# Mutating a minibinder against TusB

The target is sulfurtransferase complex subunit TusB from Motiliproteus: MVLHTVNSSPTQSRCLEDCLQLIRPPAVLLLIEDGVYGATTAHQALLDQLPDEISCTVLQPDVDARGLRPLLSERFDLVDDNGFVELTMKCDRVQSWY

The starting design is a 91-residue minibinder: SKKEFVKMLKKRLKELEKLSGKDKSHFRYQLILFLRAILGTPLLSAEEKKEIFESLVKNSKFTEEEKEYIKEIIKAYEKYLEKELEKEKNQ

The binder's second and fourth helices cover a largely nonpolar target patch formed by Phe84, Val85, Thr88 and Met89. Around it lie the target's acidic Glu33, Asp62, Asp81 and Glu86. All structures and binding outcomes here come from computation, not experiment.

Each mutant is built from and compared with the working design, the best binder so far.

## 1. What does Y77W do on the nonpolar patch?

Binder Tyr77 rests against target Val85 and Met89 and hydrogen-bonds to Thr88. Tryptophan is predicted to diminish binding sharply. No reliable bound arrangement emerges, so a poor fit for the larger ring is only a guess.

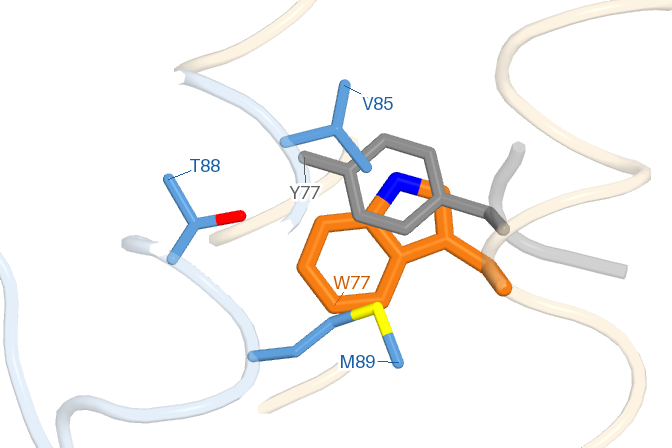
Y77W, with the old side chain gray, the new one orange, and target Val85, Thr88 and Met89 blue. Each close-up shows one of several predicted models, with close polar atoms joined by dashes; the text goes by what most predictions agree on, which may be fewer bonds.

## 2. How does A76V fare next door?

Binder Ala76 touches target Val85. The mutant underperforms badly in silico. Its placement on the target is uncertain, though valine's branching close to the backbone may suit this helical position poorly.

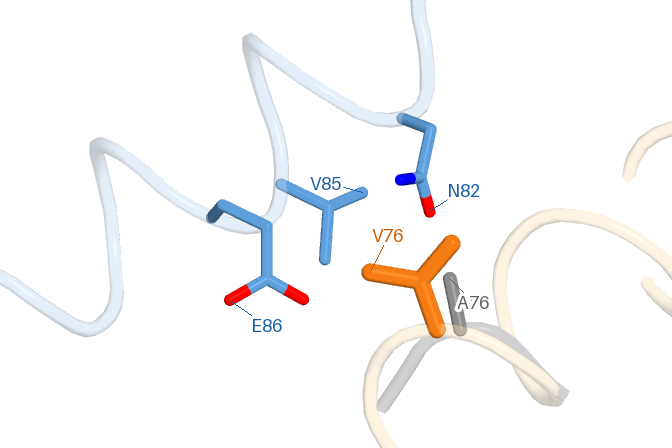
A76V, laid onto the earlier design's pose, near target Asn82, Val85 and Glu86.

## 3. What follows from trimming a carbon with I32V?

Binder Ile32 sits against target Phe84 and Val85. Predicted binding hardly changes, and isoleucine stays. Valine retains only Phe84, and binder Arg28 packs less against target Asp81, losses that appear tolerable.

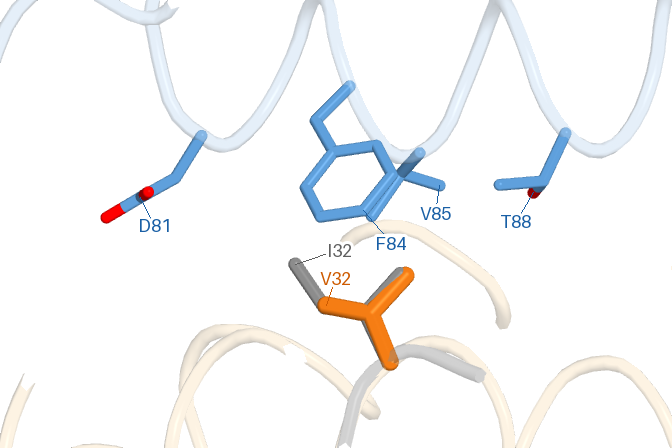
I32V beside target Asp81, Phe84, Val85 and Thr88.

## 4. How does Y69N affect binding?

Binder Tyr69 lies against target Asp81 and hydrogen-bonds to it. The mutant performs about equally in silico and is not kept. The shorter asparagine only grazes Asp81, suggesting that this hydrogen bond is dispensable.

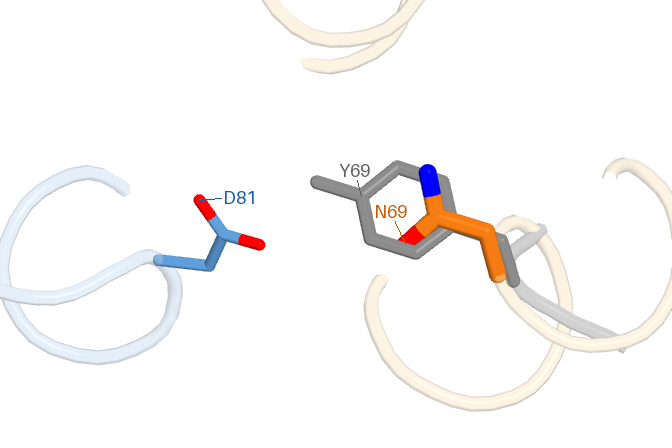
Y69N beside target Asp81.

## 5. What happens when I32L moves a branch?

Binder Ile32 contacts target Phe84 and Val85. The mutant is predicted to bind far more weakly. Leucine keeps these partners, but binder Arg36 loses its hydrogen bond to the target's Cys91 backbone. The altered shape may disturb the neighboring arginine.

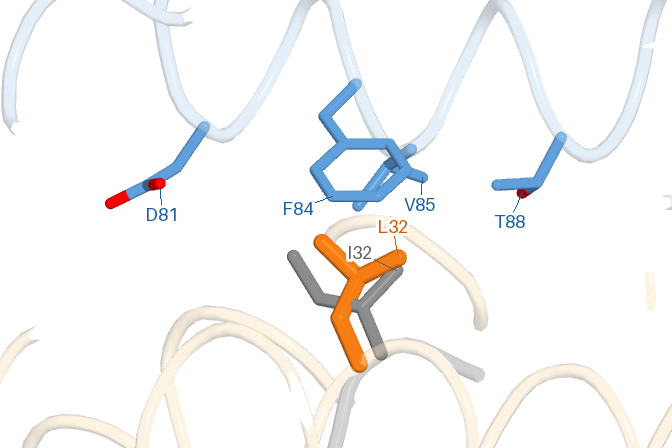
I32L near target Asp81, Phe84, Val85 and Thr88.

## 6. What comes of removing a charge with R36M?

Binder Arg36 hydrogen-bonds to the target backbone at Thr88 and Cys91 while lying along Thr88 and Met89. The mutation is predicted to diminish binding greatly. Methionine touches target Thr88 and Val94, and binder Ile32 loses target Val85. The likely problem is that methionine's side chain cannot donate hydrogen bonds.

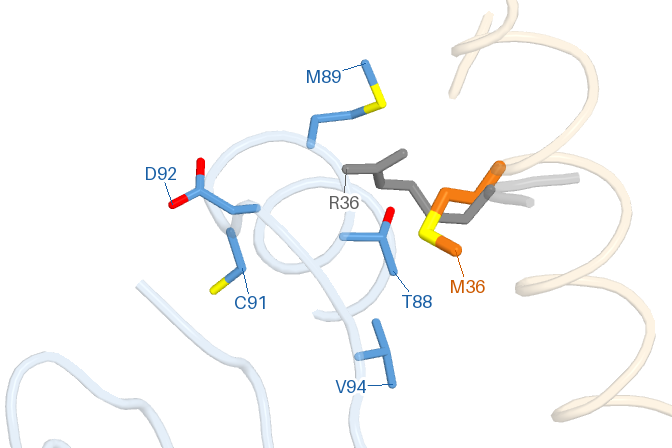
R36M among target Thr88, Met89, Cys91, Asp92 and Val94.

## 7. How does the larger side chain of A76L perform?

Binder Ala76 meets only target Val85. The mutant outperforms in silico and becomes the working design. Leucine reaches target Asn82 as well as Val85, although binder Arg28 packs less against target Asp81. Leucine branches farther out than valine and favors helices, which may explain their different outcomes.

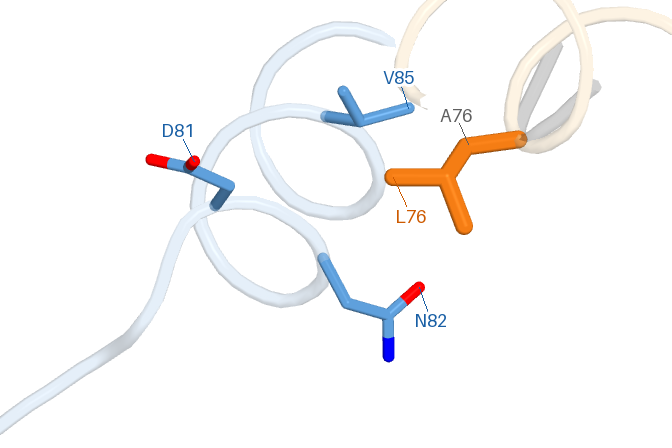
A76L beside target Asp81, Asn82 and Val85.

## 8. What does a polar swap, L33S, change?

Binder Leu33 touches target Val94 in the working design. Predicted binding stays level, so leucine remains. Serine makes no lasting target contact, implying that the Val94 contact adds little.

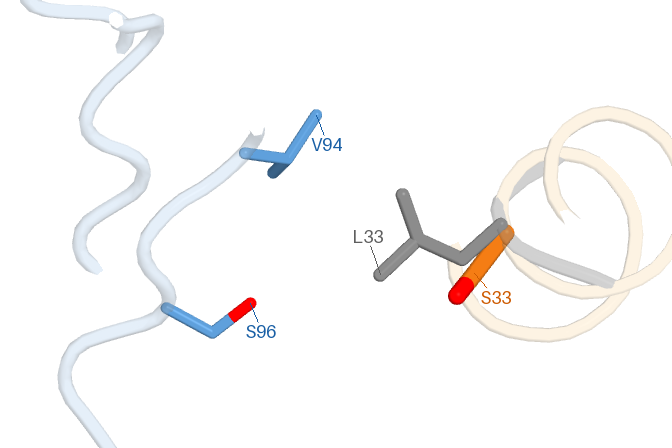
L33S near target Val94 and Ser96.

## 9. What does R28M do at the acidic edge?

Binder Arg28 forms salt bridges with target Asp62 and Asp81 and leans on Pro61. The mutant is predicted to bind much more weakly. Methionine merely brushes Asp81. Binder Tyr29, Leu33 and Tyr69 also lose contacts, while Ile73 gains target Val85. Lost charge pairing probably drives the decline.

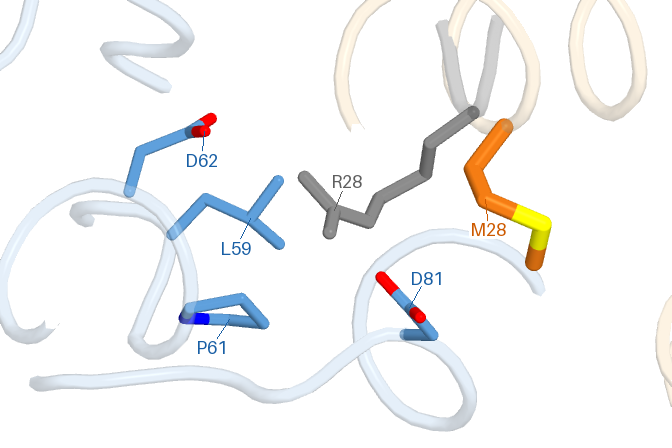
R28M among target Leu59, Pro61, Asp62 and Asp81.

## 10. What happens when Y77L replaces the ring?

Binder Tyr77 covers target Val85 and Met89 and hydrogen-bonds to Thr88. In silico, the mutant underperforms severely. Leucine preserves the nonpolar contacts but not the hydrogen bond. Binder Arg28 loses its salt bridges while binder Tyr29 gains target Thr5, suggesting that the interface shifts.

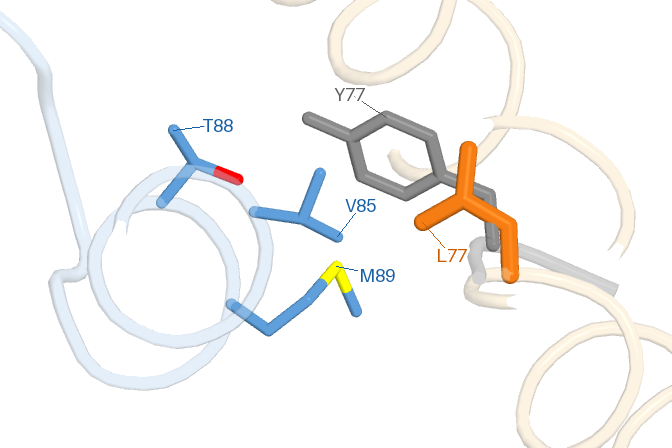
Y77L beside target Val85, Thr88 and Met89.

## 11. How does the more flexible L39M compare?

Binder Leu39 rests on target Met89. Binding is predicted to be similar, and the mutation is set aside. Methionine touches the same residue, so either nonpolar side chain seems adequate.

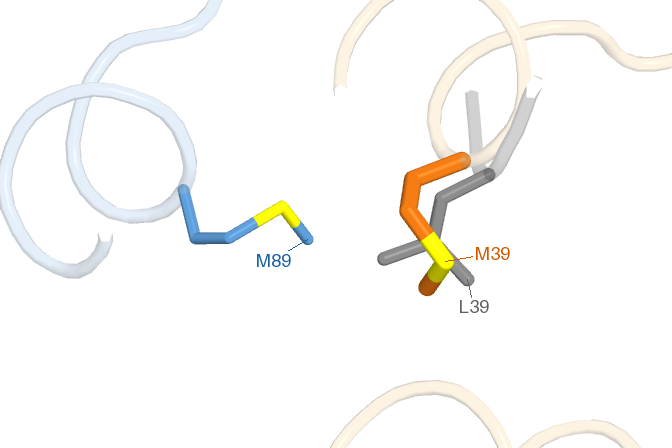
L39M beside target Met89.

## 12. What is the effect of L33V?

Binder Leu33 contacts target Val94. Valine is predicted to boost binding and joins Leu76 in the working design. Like serine, it has no persistent target partner, so the contacts do not explain the gain.

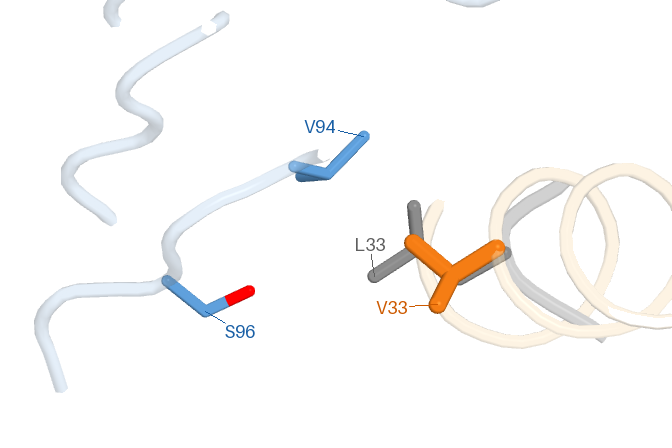
L33V near target Val94 and Ser96.

## 13. What does S45K do in a loop?

Binder Ser45 has no stable contact with the target. The mutant matches the working design in silico and is dropped. Lysine finds no partner either, probably because it lies too far away.

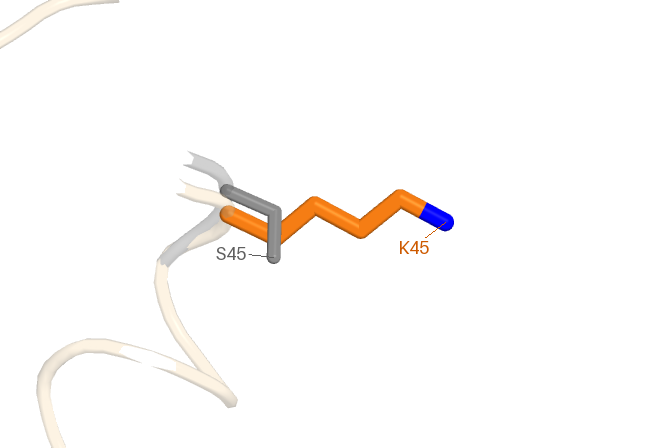
S45K, with no target residue close enough to draw.

## 14. How does R36Q fare against the target backbone?

Binder Arg36 bonds to the backbone of target Thr88 and Cys91 and also touches Met89. This mutant is predicted to bind far more weakly. Glutamine only rests against Thr88. Although it can donate hydrogen bonds, it apparently lacks the necessary reach or charge.

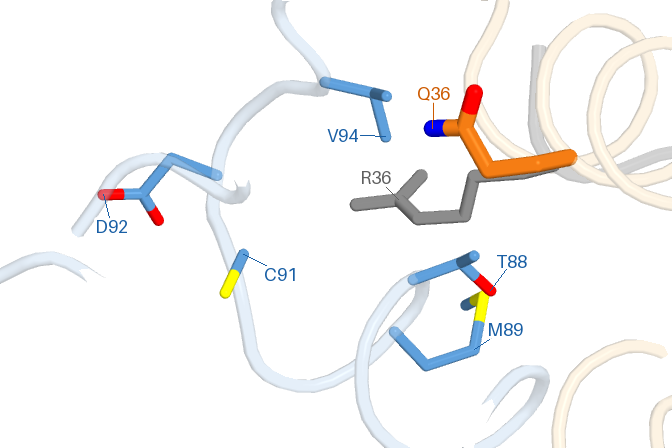
R36Q among target Thr88, Met89, Cys91, Asp92 and Val94.

## 15. What follows from the nonpolar swap Q30V?

Binder Gln30 does not consistently touch the target. Predicted binding is essentially unchanged, and glutamine stays. Valine is similarly unengaged, suggesting little interface role for this position.

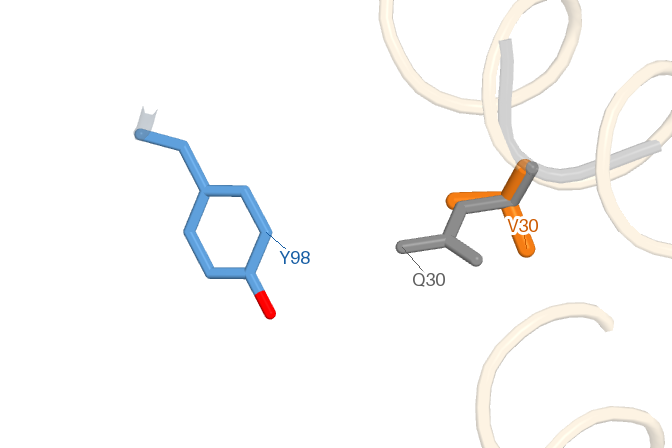
Q30V near target Tyr98.

## 16. What happens when Y80A shortens a side chain?

Binder Tyr80 hydrogen-bonds to target Glu86 and lies against Met89. Alanine is predicted to diminish binding steeply. It scarcely reaches Met89, and the binder also loses the links from Ile32 to target Val85, Arg36 to target Cys91 and Lys79 to target Glu86. The tyrosine may brace the surrounding interface.

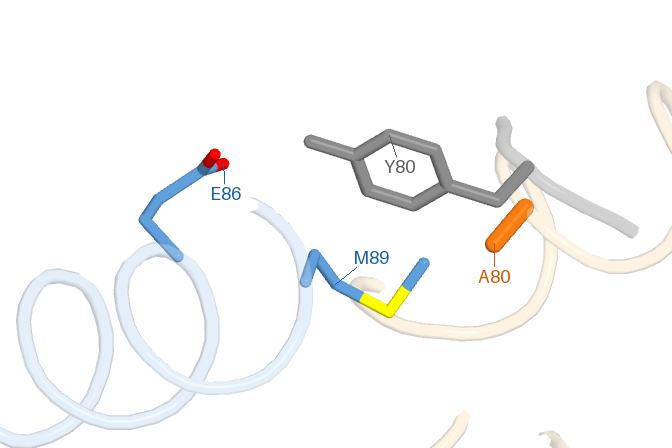
Y80A beside target Glu86 and Met89.

## 17. How does the neutral amide of R28N perform?

Binder Arg28 now touches target Leu59 and Pro61 while pairing with Asp62 and Asp81. The mutant underperforms by a wide margin in silico. Asparagine holds none of these contacts, though binder Tyr29 gains target Thr5 and Phe84. As with methionine, losing a long, positive side chain is the likely cause.

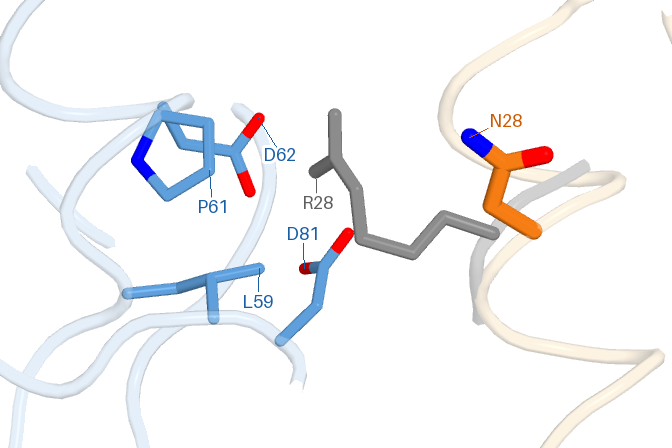
R28N among target Leu59, Pro61, Asp62 and Asp81.

## 18. What does Y69R do beside an aspartate?

Binder Tyr69 touches and hydrogen-bonds to target Asp81. The mutant is predicted to bind more weakly. Arginine hardly meets Asp81 and forms no salt bridge. Since asparagine gives up the same contacts harmlessly, arginine's own length or charge may be responsible.

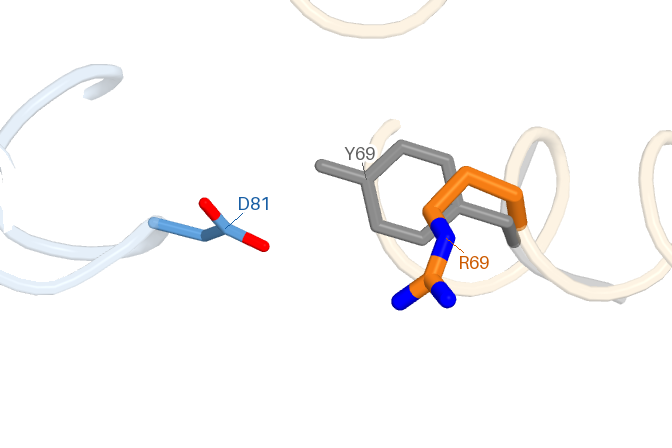
Y69R beside target Asp81.

## 19. What comes of adding a negative charge with S25E?

Binder Ser25 hydrogen-bonds to target Asp62. The mutant is predicted to bind more tightly and is carried forward. Glutamate lies against Asp62 and forms a salt bridge with target Arg66, which plausibly outweighs the repulsion between the neighboring acids.

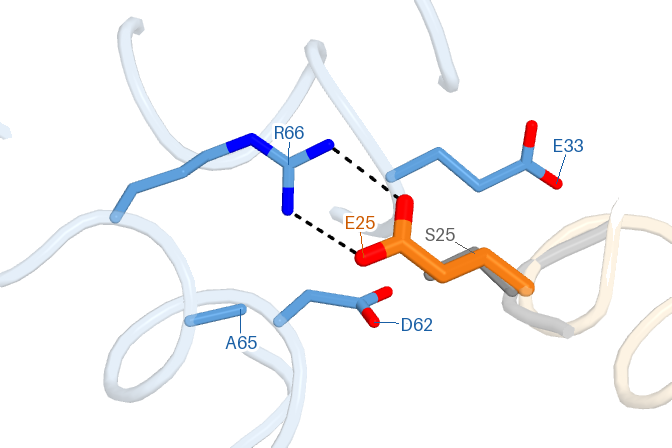
S25E among target Glu33, Asp62, Ala65 and Arg66.

## Which design comes out best?

The overall best carries A76L, L33V and S25E: SKKEFVKMLKKRLKELEKLSGKDKEHFRYQLIVFLRAILGTPLLSAEEKKEIFESLVKNSKFTEEEKEYIKEIIKLYEKYLEKELEKEKNQ

It is predicted to bind far more tightly than the starting design, with a confidently modelled interface.

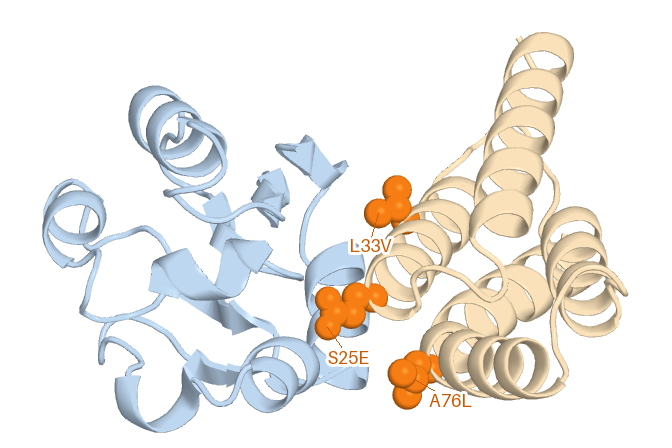
The final complex, with the target pale blue, the binder pale orange and side chains that differ from the start as orange spheres.

## What does TusB want from a binder?

The predictions favor a closely fitted nonpolar center held by long-reaching polar groups. On the binder's second helix, that means arginine at 28 for the target's acidic edge, arginine at 36 for the target backbone at Thr88 and Cys91, and isoleucine or valine at 32 over target Phe84. On the fourth helix, they favor tyrosines at 77 and 80, which combine packing with hydrogen bonds to target Thr88 and Glu86.

Predicted gains come from leucine at 76 against target Asn82 and Val85, glutamate at 25 reaching target Arg66 and, for unclear reasons, valine at 33. Binder positions 30, 39 and 45 tolerate the substitutions tried.

The predictions argue against neutral replacements for binder Arg28 or Arg36, tryptophan or leucine at 77, alanine at 80, leucine at 32, valine at 76 and arginine at 69. Similar chemistry or an opposite charge seems insufficient here unless the side chain's shape and reach also fit.